# Antibody Fv substitutions against a bacterial four helix bundle protein

The target is a bacterial four helix bundle protein, or possibly one domain of it: MRDFRSLDVWRKSHALTLQIHRLTEAFPKAESAGLGGTMRRWSANMTMKIAEACGRDTPFDYVASLRQSRGFATELEYQLLLARDLTFLVEGSYDPIQNDLVEVRKMLTGLIRSQAV

The starting Fv, with heavy (H:) and light (L:) chains each numbered sequentially, is: VH: DVQLQESGPSLVKPSQTLSLTCSVTGDSITDEDFSWIRKFPGNRLEYMGYVNYIGNTYYNPSLKSRISITRDTSKNQYYLDLNSVTTEDTATYYCANLRRGYWGQGTLVTVSA VL: DIVLTQSPATLSVTPGNSVSLSCRASQSVGSALHWYQQKSHESPRLLIKAATNLMSGIPSRFSGSGSGTDFTLSINSVETEDFGMYFCQQSFIYPVTFGGGTKLEIK

Predicted structure:
């Protein structure tokens, strides 16, 4: 089994999860419990599925967990866009967060493709 | 390729509404976000708020009950209204696109009886 | 609100020498810290975006470093046109906030 802490995609995903938690605390109170809560859950789930993959017994299950992580990353990408358009994210802060999230999604795609499944 | 130009009165009486216009050339305001920032005497900068490309706004809580930011997409113009001004609202007012780092030259507004 | 503290308030330098300007945030802003130059009677000019990214058209003698709470703008071999005010701006959380500025003046 891989140690998830050794994966660059996990480190970047974890850092992004922490950033999302800090950012969503600054949302308006009702929105922090609503969209903010959803964003925190999805970012945490994205990262947890990478860790879950490292505990899987077969290459097929390893890839399945990574695909689930990528699913959360994609949905989080929409949630970020929504937060921007509703003015919950600071003007100009969307681009760097979006770039980091896209990079995580690309890293997950590359890792999935590197497997013989 | 984007230029921003503030216009409006240079003198406003206390308790009146300060109204400023930002005229934008080079881009449609339907494509970008625009902010109002002011610089007080003594060089302190304060972010006042912005309107995004679809027309939603954010206002600094320090100003929320007094500020309104609107736009007219047909004229490529942004508008700032600040109600119930006092002498403490004397400042140089800028419009800006902070995402790209474009700022207008600023307009000094003095609030005095 | 995130407070950005710039030091020194005034920095006197002989052209040709190098300088560093500091911006410290009261809490982490990640890399969402930007540097501006404003000369007398001019618009602010964005120099560095996201702590380290030099904007197009800005001379390579300007560079930025740092992350989290401690940020530095460096000017290698200061030229006479570099005189003016420099301020940092964070875009991590609302409201957007700005540093108090550093005045760079010729010694």
């Amino acid at each position: 089994m891989r140690d998830f802490r050794s994966l660059d995609v996990w480190r970047k995903s974890h850092a992004l999860t922490l950033q999302i938690h800090r950012l969503t605390e600054a949302f308006p109170k009702a929105e922090s419990a609503g969209l903010g809560g959803t964003m925190r859950r999805w970012s945490a789930n994205m990262t947890m599925k990478i860790a879950e993959a490292c505990g899987r017994d077969t290459p097929f299950d390893y890839v399945a967990s990574l695909r689930q992580s990528r699913g959360f990353a994609t949905e989080l990408e929409y949630q970020l866009l929504l937060a921007r358009d509703l003015t919950f994210l600071v003007e100009g802060s969307y681009d760097p967060i979006q770039n980091d999230l896209v990079e995580v999604r690309k890293m997950l795609t590359g890792l999935i493709r590197s497997q013989a499944v | 390729d984007v230029q921003l130009q503030e216009s409006g009165p240079s003198l406003v009486k206390p308790s009146q509404t300060l109204s400023l216009t930002c005229s934008v050339t080079g881009d449609s305001i339907t494509d970008e976000d625009f902010s109002w920032i002011r610089k007080f005497p003594g060089n302190r900068l304060e972010y006042m708020g912005y309107v995004n490309y679809i027309g939603n706004t954010y206002y600094n809580p320090s100003l929320k009950s007094r500020i309104s930011i609107t736009r007219d997409t047909s004229k490529n113009q942004y508008y700032l209204d600040l109600n119930s001004v006092t002498t403490e609202d004397t400042a140089t007012y800028y419009c800006a696109n902070l995402r790209r780092g474009y700022w207008g030259q600023g307009t000094l507004v003095t609030v005095s009886a | 609100d995130i407070v950005l503290t710039q030091s020194p308030a005034t920095l006197s330098v002989t052209p040709g020498n190098s300088v560093s300007l500091s911006c410290r945030a009261s809490q982490s802003v990640g890399s969402a810290l930007h540097w501006y130059q404003q000369k007398s009677h001019e618009s602010p000019r964005l120099l560095i975006k996201a702590a380290t990214n030099l904007m197009s058209g800005i001379p390579s003698r300007f560079s930025g470093s740092g992350s989290g709470t401690d940020f530095t703008l460096s000017i290698n071999s200061v030229e006479t046109e570099d005189f003016g005010m420099y301020f940092c701006q964070q875009s991590f959380i609302y409201p957007v906030t700005f540093g108090g500025g550093t005045k760079l003046e010729i010694k």

All structures and binding outcomes described here are computed predictions, and none comes from an experiment.

## Round 1: H:Y50H, H:N56Q and H:Y58G

The H:Y50H, H:N56Q, H:Y58G variant is predicted to bind far worse than the starting design, which remains the baseline. In that design, H:Tyr50 rests against target Thr87 and Glu91, H:Asn56 hydrogen-bonds to the backbone of target Asp85, and H:Tyr58 grazes Thr87. The variant cannot be placed reliably, so the responsible substitution is unknown.

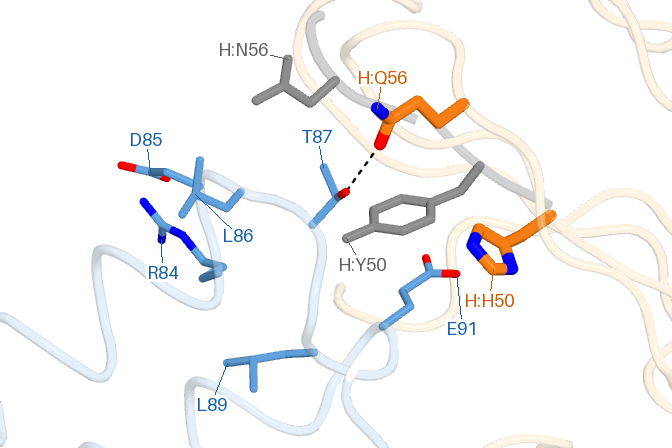
H:Y50H and H:N56Q near target Asp85, Thr87 and Glu91, with old side chains gray, new ones orange and target residues blue. Here and below, any dashes link polar atoms that lie close in one sampled model; some don't hold up in repeat predictions, and the text doesn't count them.

## Round 2: H:S35R and H:Y53W

With H:S35R and H:Y53W, the modelled interface is far poorer than the baseline's, and both are discarded. H:Ser35 ordinarily hydrogen-bonds to target Glu91, and H:Tyr53 to target Arg84 and Asp85. Both replacements are bulkier and lack a hydroxyl, but no dependable pose emerges to show whether that matters.

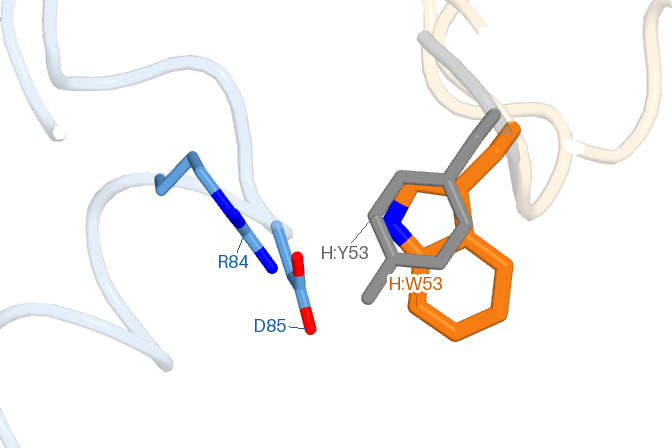
H:Y53W, overlaid on the baseline pose, beside target Arg84 and Asp85.

## Round 3: H:Y53K and L:Y94R

Once H:Y53K and L:Y94R are in the sequence, predicted affinity is lower, and the baseline stands. L:Tyr94 lies against target Phe88, Leu89 and Val90 and hydrogen-bonds to the backbone of Leu89 and Glu91. Arginine may suit this hydrophobic loop poorly, although the pose is uncertain and the H:Tyr53 hydroxyl disappears too.

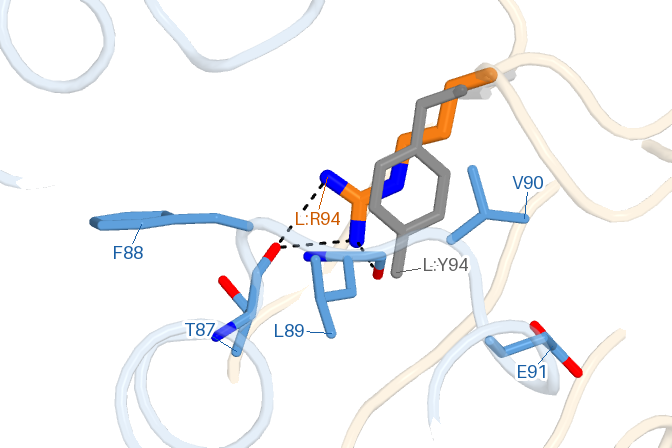
L:Y94R beside target Phe88, Leu89 and Val90.

## Round 4: H:S35N and H:A96S

H:S35N and H:A96S are expected to leave complex formation about unaffected, and neither is kept. H:Ser35 bonds to target Glu91 and H:Ala96 brushes it, whereas their replacements make no steady contact. New contacts may compensate: H:Arg99 settles against Glu91, and the L:Phe92 backbone bonds to target Ser93.

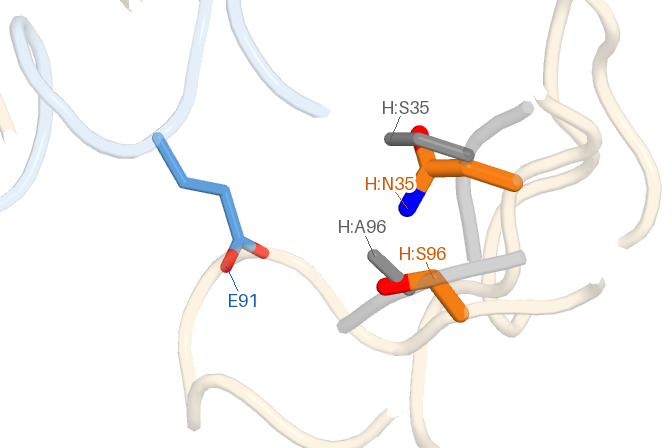
H:S35N and H:A96S near target Glu91.

## Round 5: H:D33N, H:S35T and H:Y53D

The H:D33N, H:S35T, H:Y53D variant binds far worse in the prediction and is dropped. The first two substitutions alter neighbors of target Glu91, while the third puts a carboxylate where tyrosine bonds to target Asp85. Charge repulsion is plausible, but remains conjecture without a trustworthy pose.

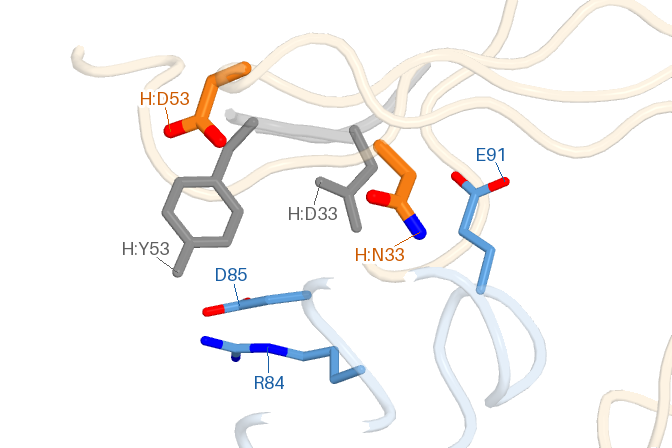
H:Y53D and H:D33N, overlaid on the baseline pose, near target Arg84, Asp85 and Glu91.

## Round 6: H:Y53F and L:F92K

The interface computed for H:Y53F with L:F92K is far weaker than the baseline's, so neither is retained. H:Phe53 lacks the hydroxyl that reaches target Arg84 and Asp85. L:Lys92 replaces a ring lying on target Gln19, Arg22 and Leu23 with a positive charge that Arg22 could repel. The variant's placement is unresolved.

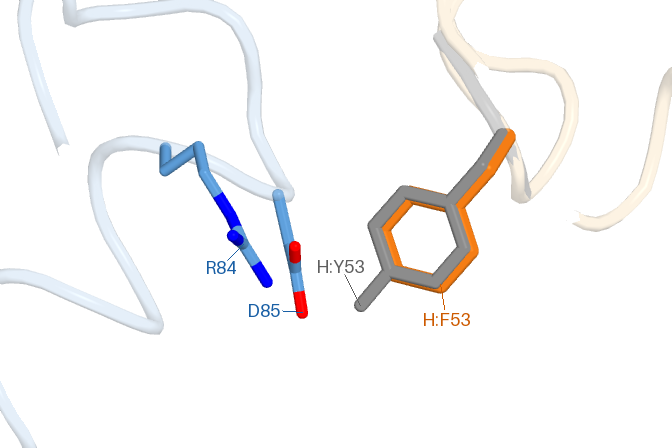
H:Y53F, overlaid on the baseline pose, beside target Arg84 and Asp85.

## Round 7: H:D33Y and H:N56E

With H:D33Y and H:N56E in place, predicted affinity falls steeply, and the baseline is unchanged. A large ring replaces H:Asp33 against target Glu91, and an acid replaces the H:Asn56 amide bonded to the target Asp85 backbone. Crowding or repulsion could contribute, though no reliable complex is obtained.

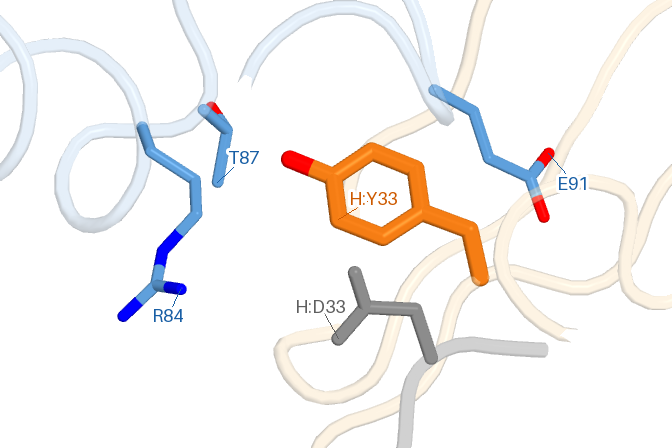
H:D33Y near target Arg84, Thr87 and Glu91.

## Round 8: H:Y50L and H:I54H

H:Y50L and H:I54H are predicted to favor complex formation, and together they define the new baseline. H:Leu50 gives up the tyrosine's contacts with target Thr87 and Glu91. H:His54 packs against target Asp85, as isoleucine does, and adds a hydrogen bond, which suits an acidic partner.

Elsewhere, H:Arg99 meets Glu91, L:Tyr94 reaches Thr87, and the L:Phe92 backbone bonds to target Ser93, while H:Asp33 and H:Leu98 lose contacts with Glu91. The gain cannot be assigned to either substitution alone.

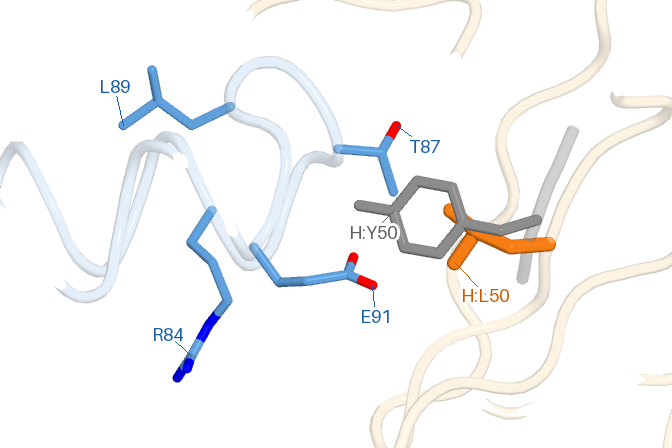
H:Y50L near target Thr87, Leu89 and Glu91.

## Round 9: H:N52H, H:T57L and L:I93F

The H:N52H, H:T57L, L:I93F variant is expected to bind far worse and is set aside. In the baseline, H:Asn52 bonds to the target Asp85 backbone, the H:Thr57 backbone bonds to target Thr87, and L:Ile93 touches target Ala26. Larger side chains may not fit these sites, but the pose is too uncertain to tell.

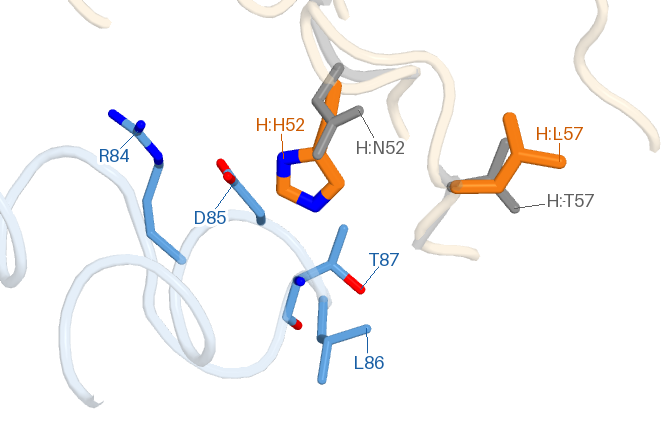
H:N52H and H:T57L, overlaid on the baseline pose, near target Asp85 and Thr87.

## Round 10: H:Y58T, L:F92I and L:I93P

For H:Y58T, L:F92I and L:I93P, the predicted interface is far worse than the baseline's, and none is adopted. The ring covering target Arg22 and Leu23 is removed, as is the one skimming Thr87. Proline beside target Ala26 may also distort the loop whose backbone bonds to Ser93. No convincing pose is available to check this.

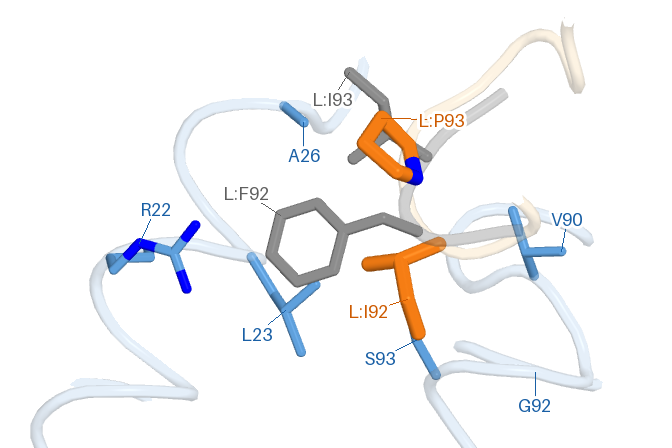
L:F92I and L:I93P, overlaid on the baseline pose, near target Arg22, Leu23 and Ala26.

## Round 11: H:N56A, L:S91E and L:V96I

Once H:N56A, L:S91E and L:V96I are introduced, predicted affinity is higher, and all three enter the baseline. L:Ser91 and L:Val96 only graze the target, whereas L:Glu91 packs against target Val90 and Gly92 and hydrogen-bonds to the Gly92 backbone, and L:Ile96 packs against Val90. The longer side chains appear to fill unused space, outweighing the bond to the target Asp85 backbone that H:Ala56 forfeits.

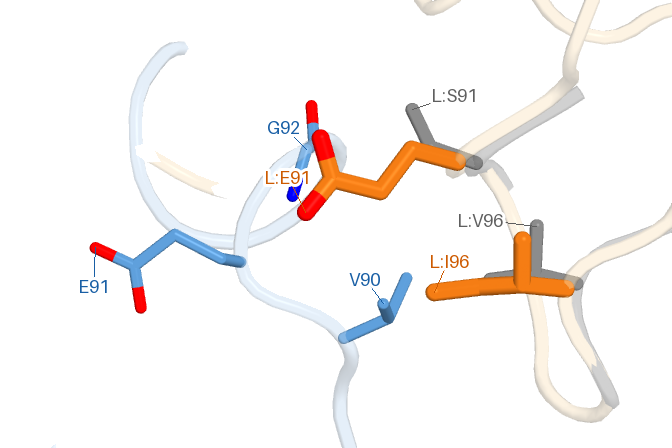
L:S91E and L:V96I beside target Val90, Glu91 and Gly92.

## Round 12: H:Y58V and L:A32S

H:Y58V and L:A32S are computed to disfavor complex formation and are not carried forward. L:Ser32 turns a glancing contact with target Gly92 into a hydrogen bond to its backbone, and H:Val58 still touches target Thr87. However, the H:Thr57 backbone bond to Thr87 disappears, so a bond gained at one site may not repay a loss at another.

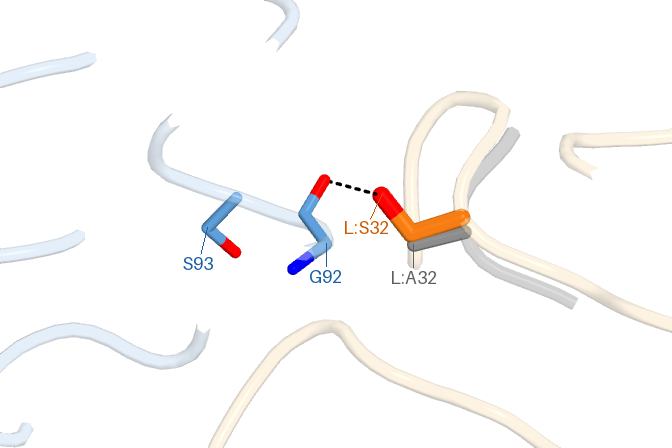
L:A32S beside target Gly92 and Ser93.

## Round 13: H:H54I and L:E91S

The H:H54I, L:E91S variant is predicted to bind worse, leaving the baseline intact. Both substitutions restore starting residues. H:Ile54 touches target Asp85 without bonding to it, and L:Ser91 trades the contacts with target Val90 and Gly92 for a backbone bond to Ser93. This supports the value of histidine and glutamate as a pair, without separating them.

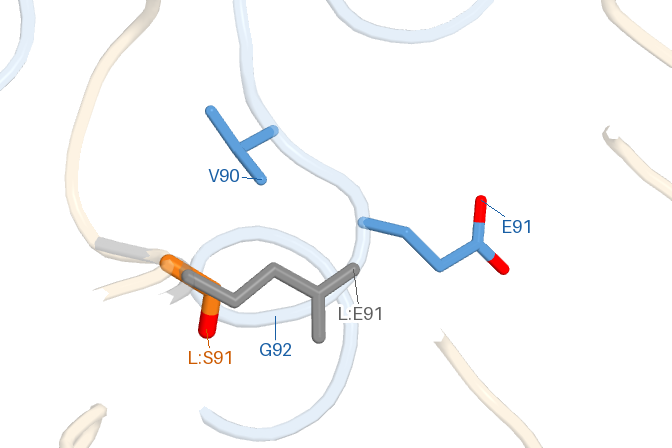
L:E91S beside target Val90, Glu91 and Gly92.

## Round 14: L:E91L and L:I96S

The modelled interface of L:E91L with L:I96S is far inferior to the baseline's, and both are rejected. L:Leu91 still packs against target Val90 but loses the Gly92 bond, and L:Ser96 hardly reaches Val90. H:Ser35 and H:Tyr47 gain bonds to target Glu91, while H:Arg99 loses its salt bridge there. The loop seems to need both a polar partner and hydrophobic cover.

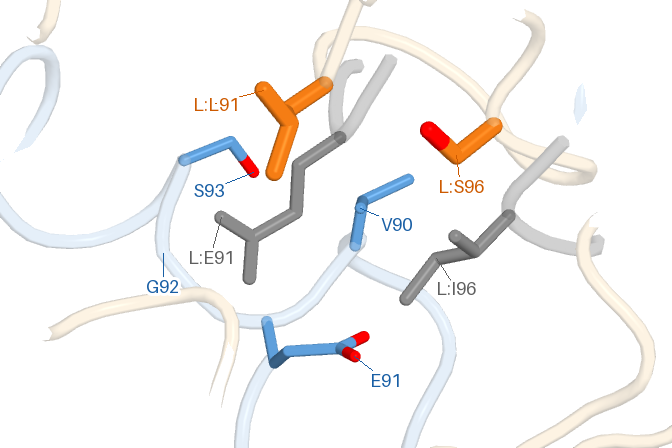
L:E91L and L:I96S beside target Val90 and Gly92.

## Round 15: H:N52T, L:I93L and L:I96V

With H:N52T, L:I93L and L:I96V present, expected affinity is lower, and the baseline holds. L:Leu93 preserves the contact with target Ala26, but H:Thr52 loses the bond to the target Asp85 backbone and L:Val96 recedes from target Val90. Bonds from H:His54, H:Thr57 and the L:Glu91 side chain also lapse, suggesting that modest shortening can loosen neighboring contacts.

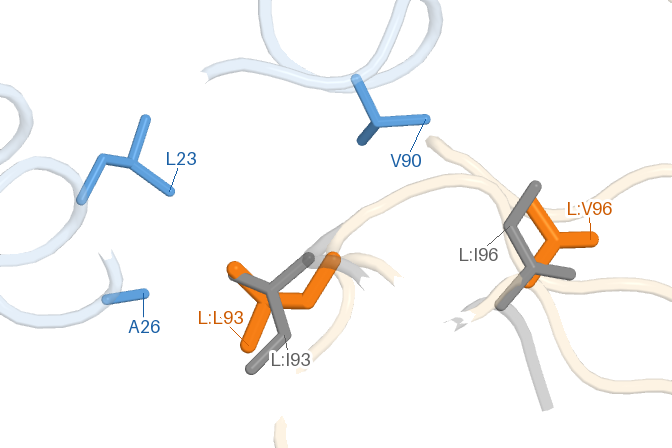
L:I93L and L:I96V near target Leu23, Ala26 and Val90.

## Round 16: L:F92G, L:Y94E and L:I96D

L:F92G, L:Y94E and L:I96D are predicted to strongly disfavor complex formation and are abandoned. They strip the ring from target Arg22 and Leu23 and put acids where the binder covers target Thr87, Phe88 and Val90. Lost hydrophobic contact is a reasonable inference, although the variant has no credible pose.

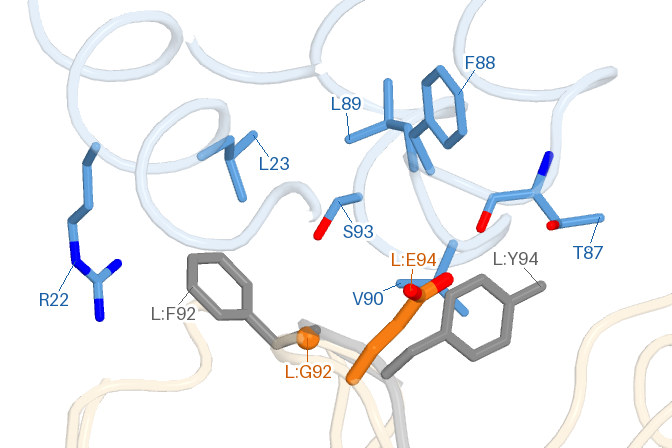
L:Y94E and L:F92G, overlaid on the baseline pose, near target Leu23, Phe88 and Val90.

## Round 17: H:Y53R and L:F92Y

The H:Y53R, L:F92Y variant is predicted to bind better and becomes the baseline. H:Arg53 gives up the tyrosine's hydrogen bond to target Arg84 and forms a salt bridge with target Glu91, while H:Arg99 loses its own. The new pairing may offset the like charge of nearby Arg84. L:Tyr92 keeps the contacts with target Leu23 and Ser93 but leaves Arg22. Which substitution helps is not established.

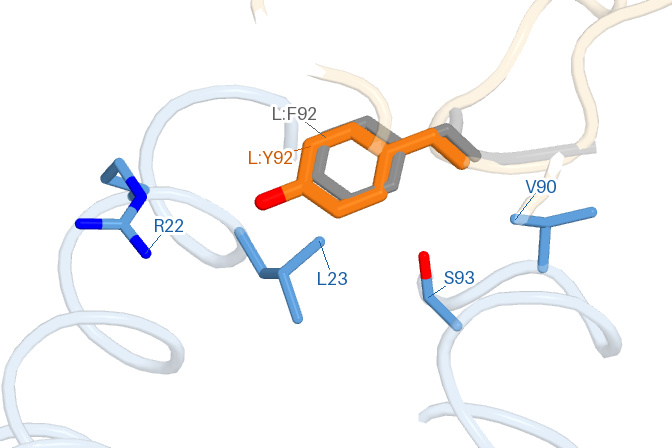
L:F92Y beside target Arg22, Leu23 and Ser93.

## Round 18: H:R99N, L:E91S and L:Y92F

The computed interface for H:R99N, L:E91S and L:Y92F is far worse than the baseline's, so none is kept. H:Asn99 still touches target Glu91, though without a positive charge, and L:Phe92 regains target Arg22. The clearest loss is at L:Ser91, which only brushes the target Val90 to Ser93 stretch that glutamate engages. This agrees with rounds 13 and 14, although each includes other substitutions.

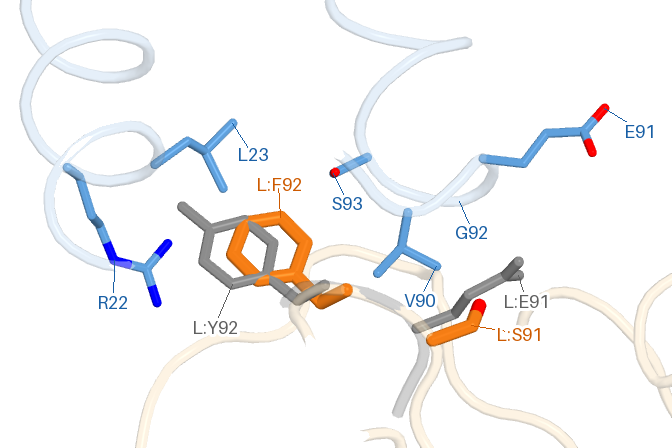
L:Y92F and L:E91S near target Arg22, Leu23, Val90 and Gly92.

## The resulting design and the target's preferences

The best design comes from round 17 and carries H:Y50L, H:Y53R, H:I54H, H:N56A, L:S91E, L:F92Y and L:V96I. It is predicted to bind far better than the starting Fv, with a confidently modelled interface.

Its sequence is: VH: DVQLQESGPSLVKPSQTLSLTCSVTGDSITDEDFSWIRKFPGNRLEYMGLVNRHGATYYNPSLKSRISITRDTSKNQYYLDLNSVTTEDTATYYCANLRRGYWGQGTLVTVSA VL: DIVLTQSPATLSVTPGNSVSLSCRASQSVGSALHWYQQKSHESPRLLIKAATNLMSGIPSRFSGSGSGTDFTLSINSVETEDFGMYFCQQEYIYPITFGGGTKLEIK

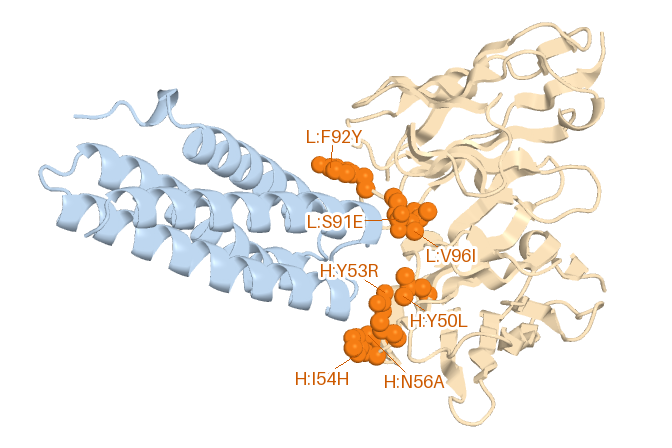
The final complex, with the target pale blue, the binder pale orange and side chains that differ from the start as orange spheres.

On the light chain, the predictions favor hydrophobic cover for target Thr87 to Val90, supplied by aromatic L:Tyr94 and by L:Ile96. They also favor a long polar side chain, L:Glu91, that reaches the target Gly92 backbone, an aromatic ring at L:92 against target Leu23, and an aliphatic residue at L:93 against Ala26.

On the heavy chain, they favor hydrogen-bond donors for target Asp85, namely H:Asn52 and H:His54, an intact H:Thr57 backbone bond to target Thr87, and arginines at H:53 and H:99 beside target Glu91. The original contacts of H:Tyr50 and H:Asn56 appear dispensable.

The predictions argue against charged residues at L:92, L:94 or L:96, shorter side chains at L:91 or L:96, and added acids facing target Asp85. Because every round combines substitutions, these preferences are inferences from groups of changes.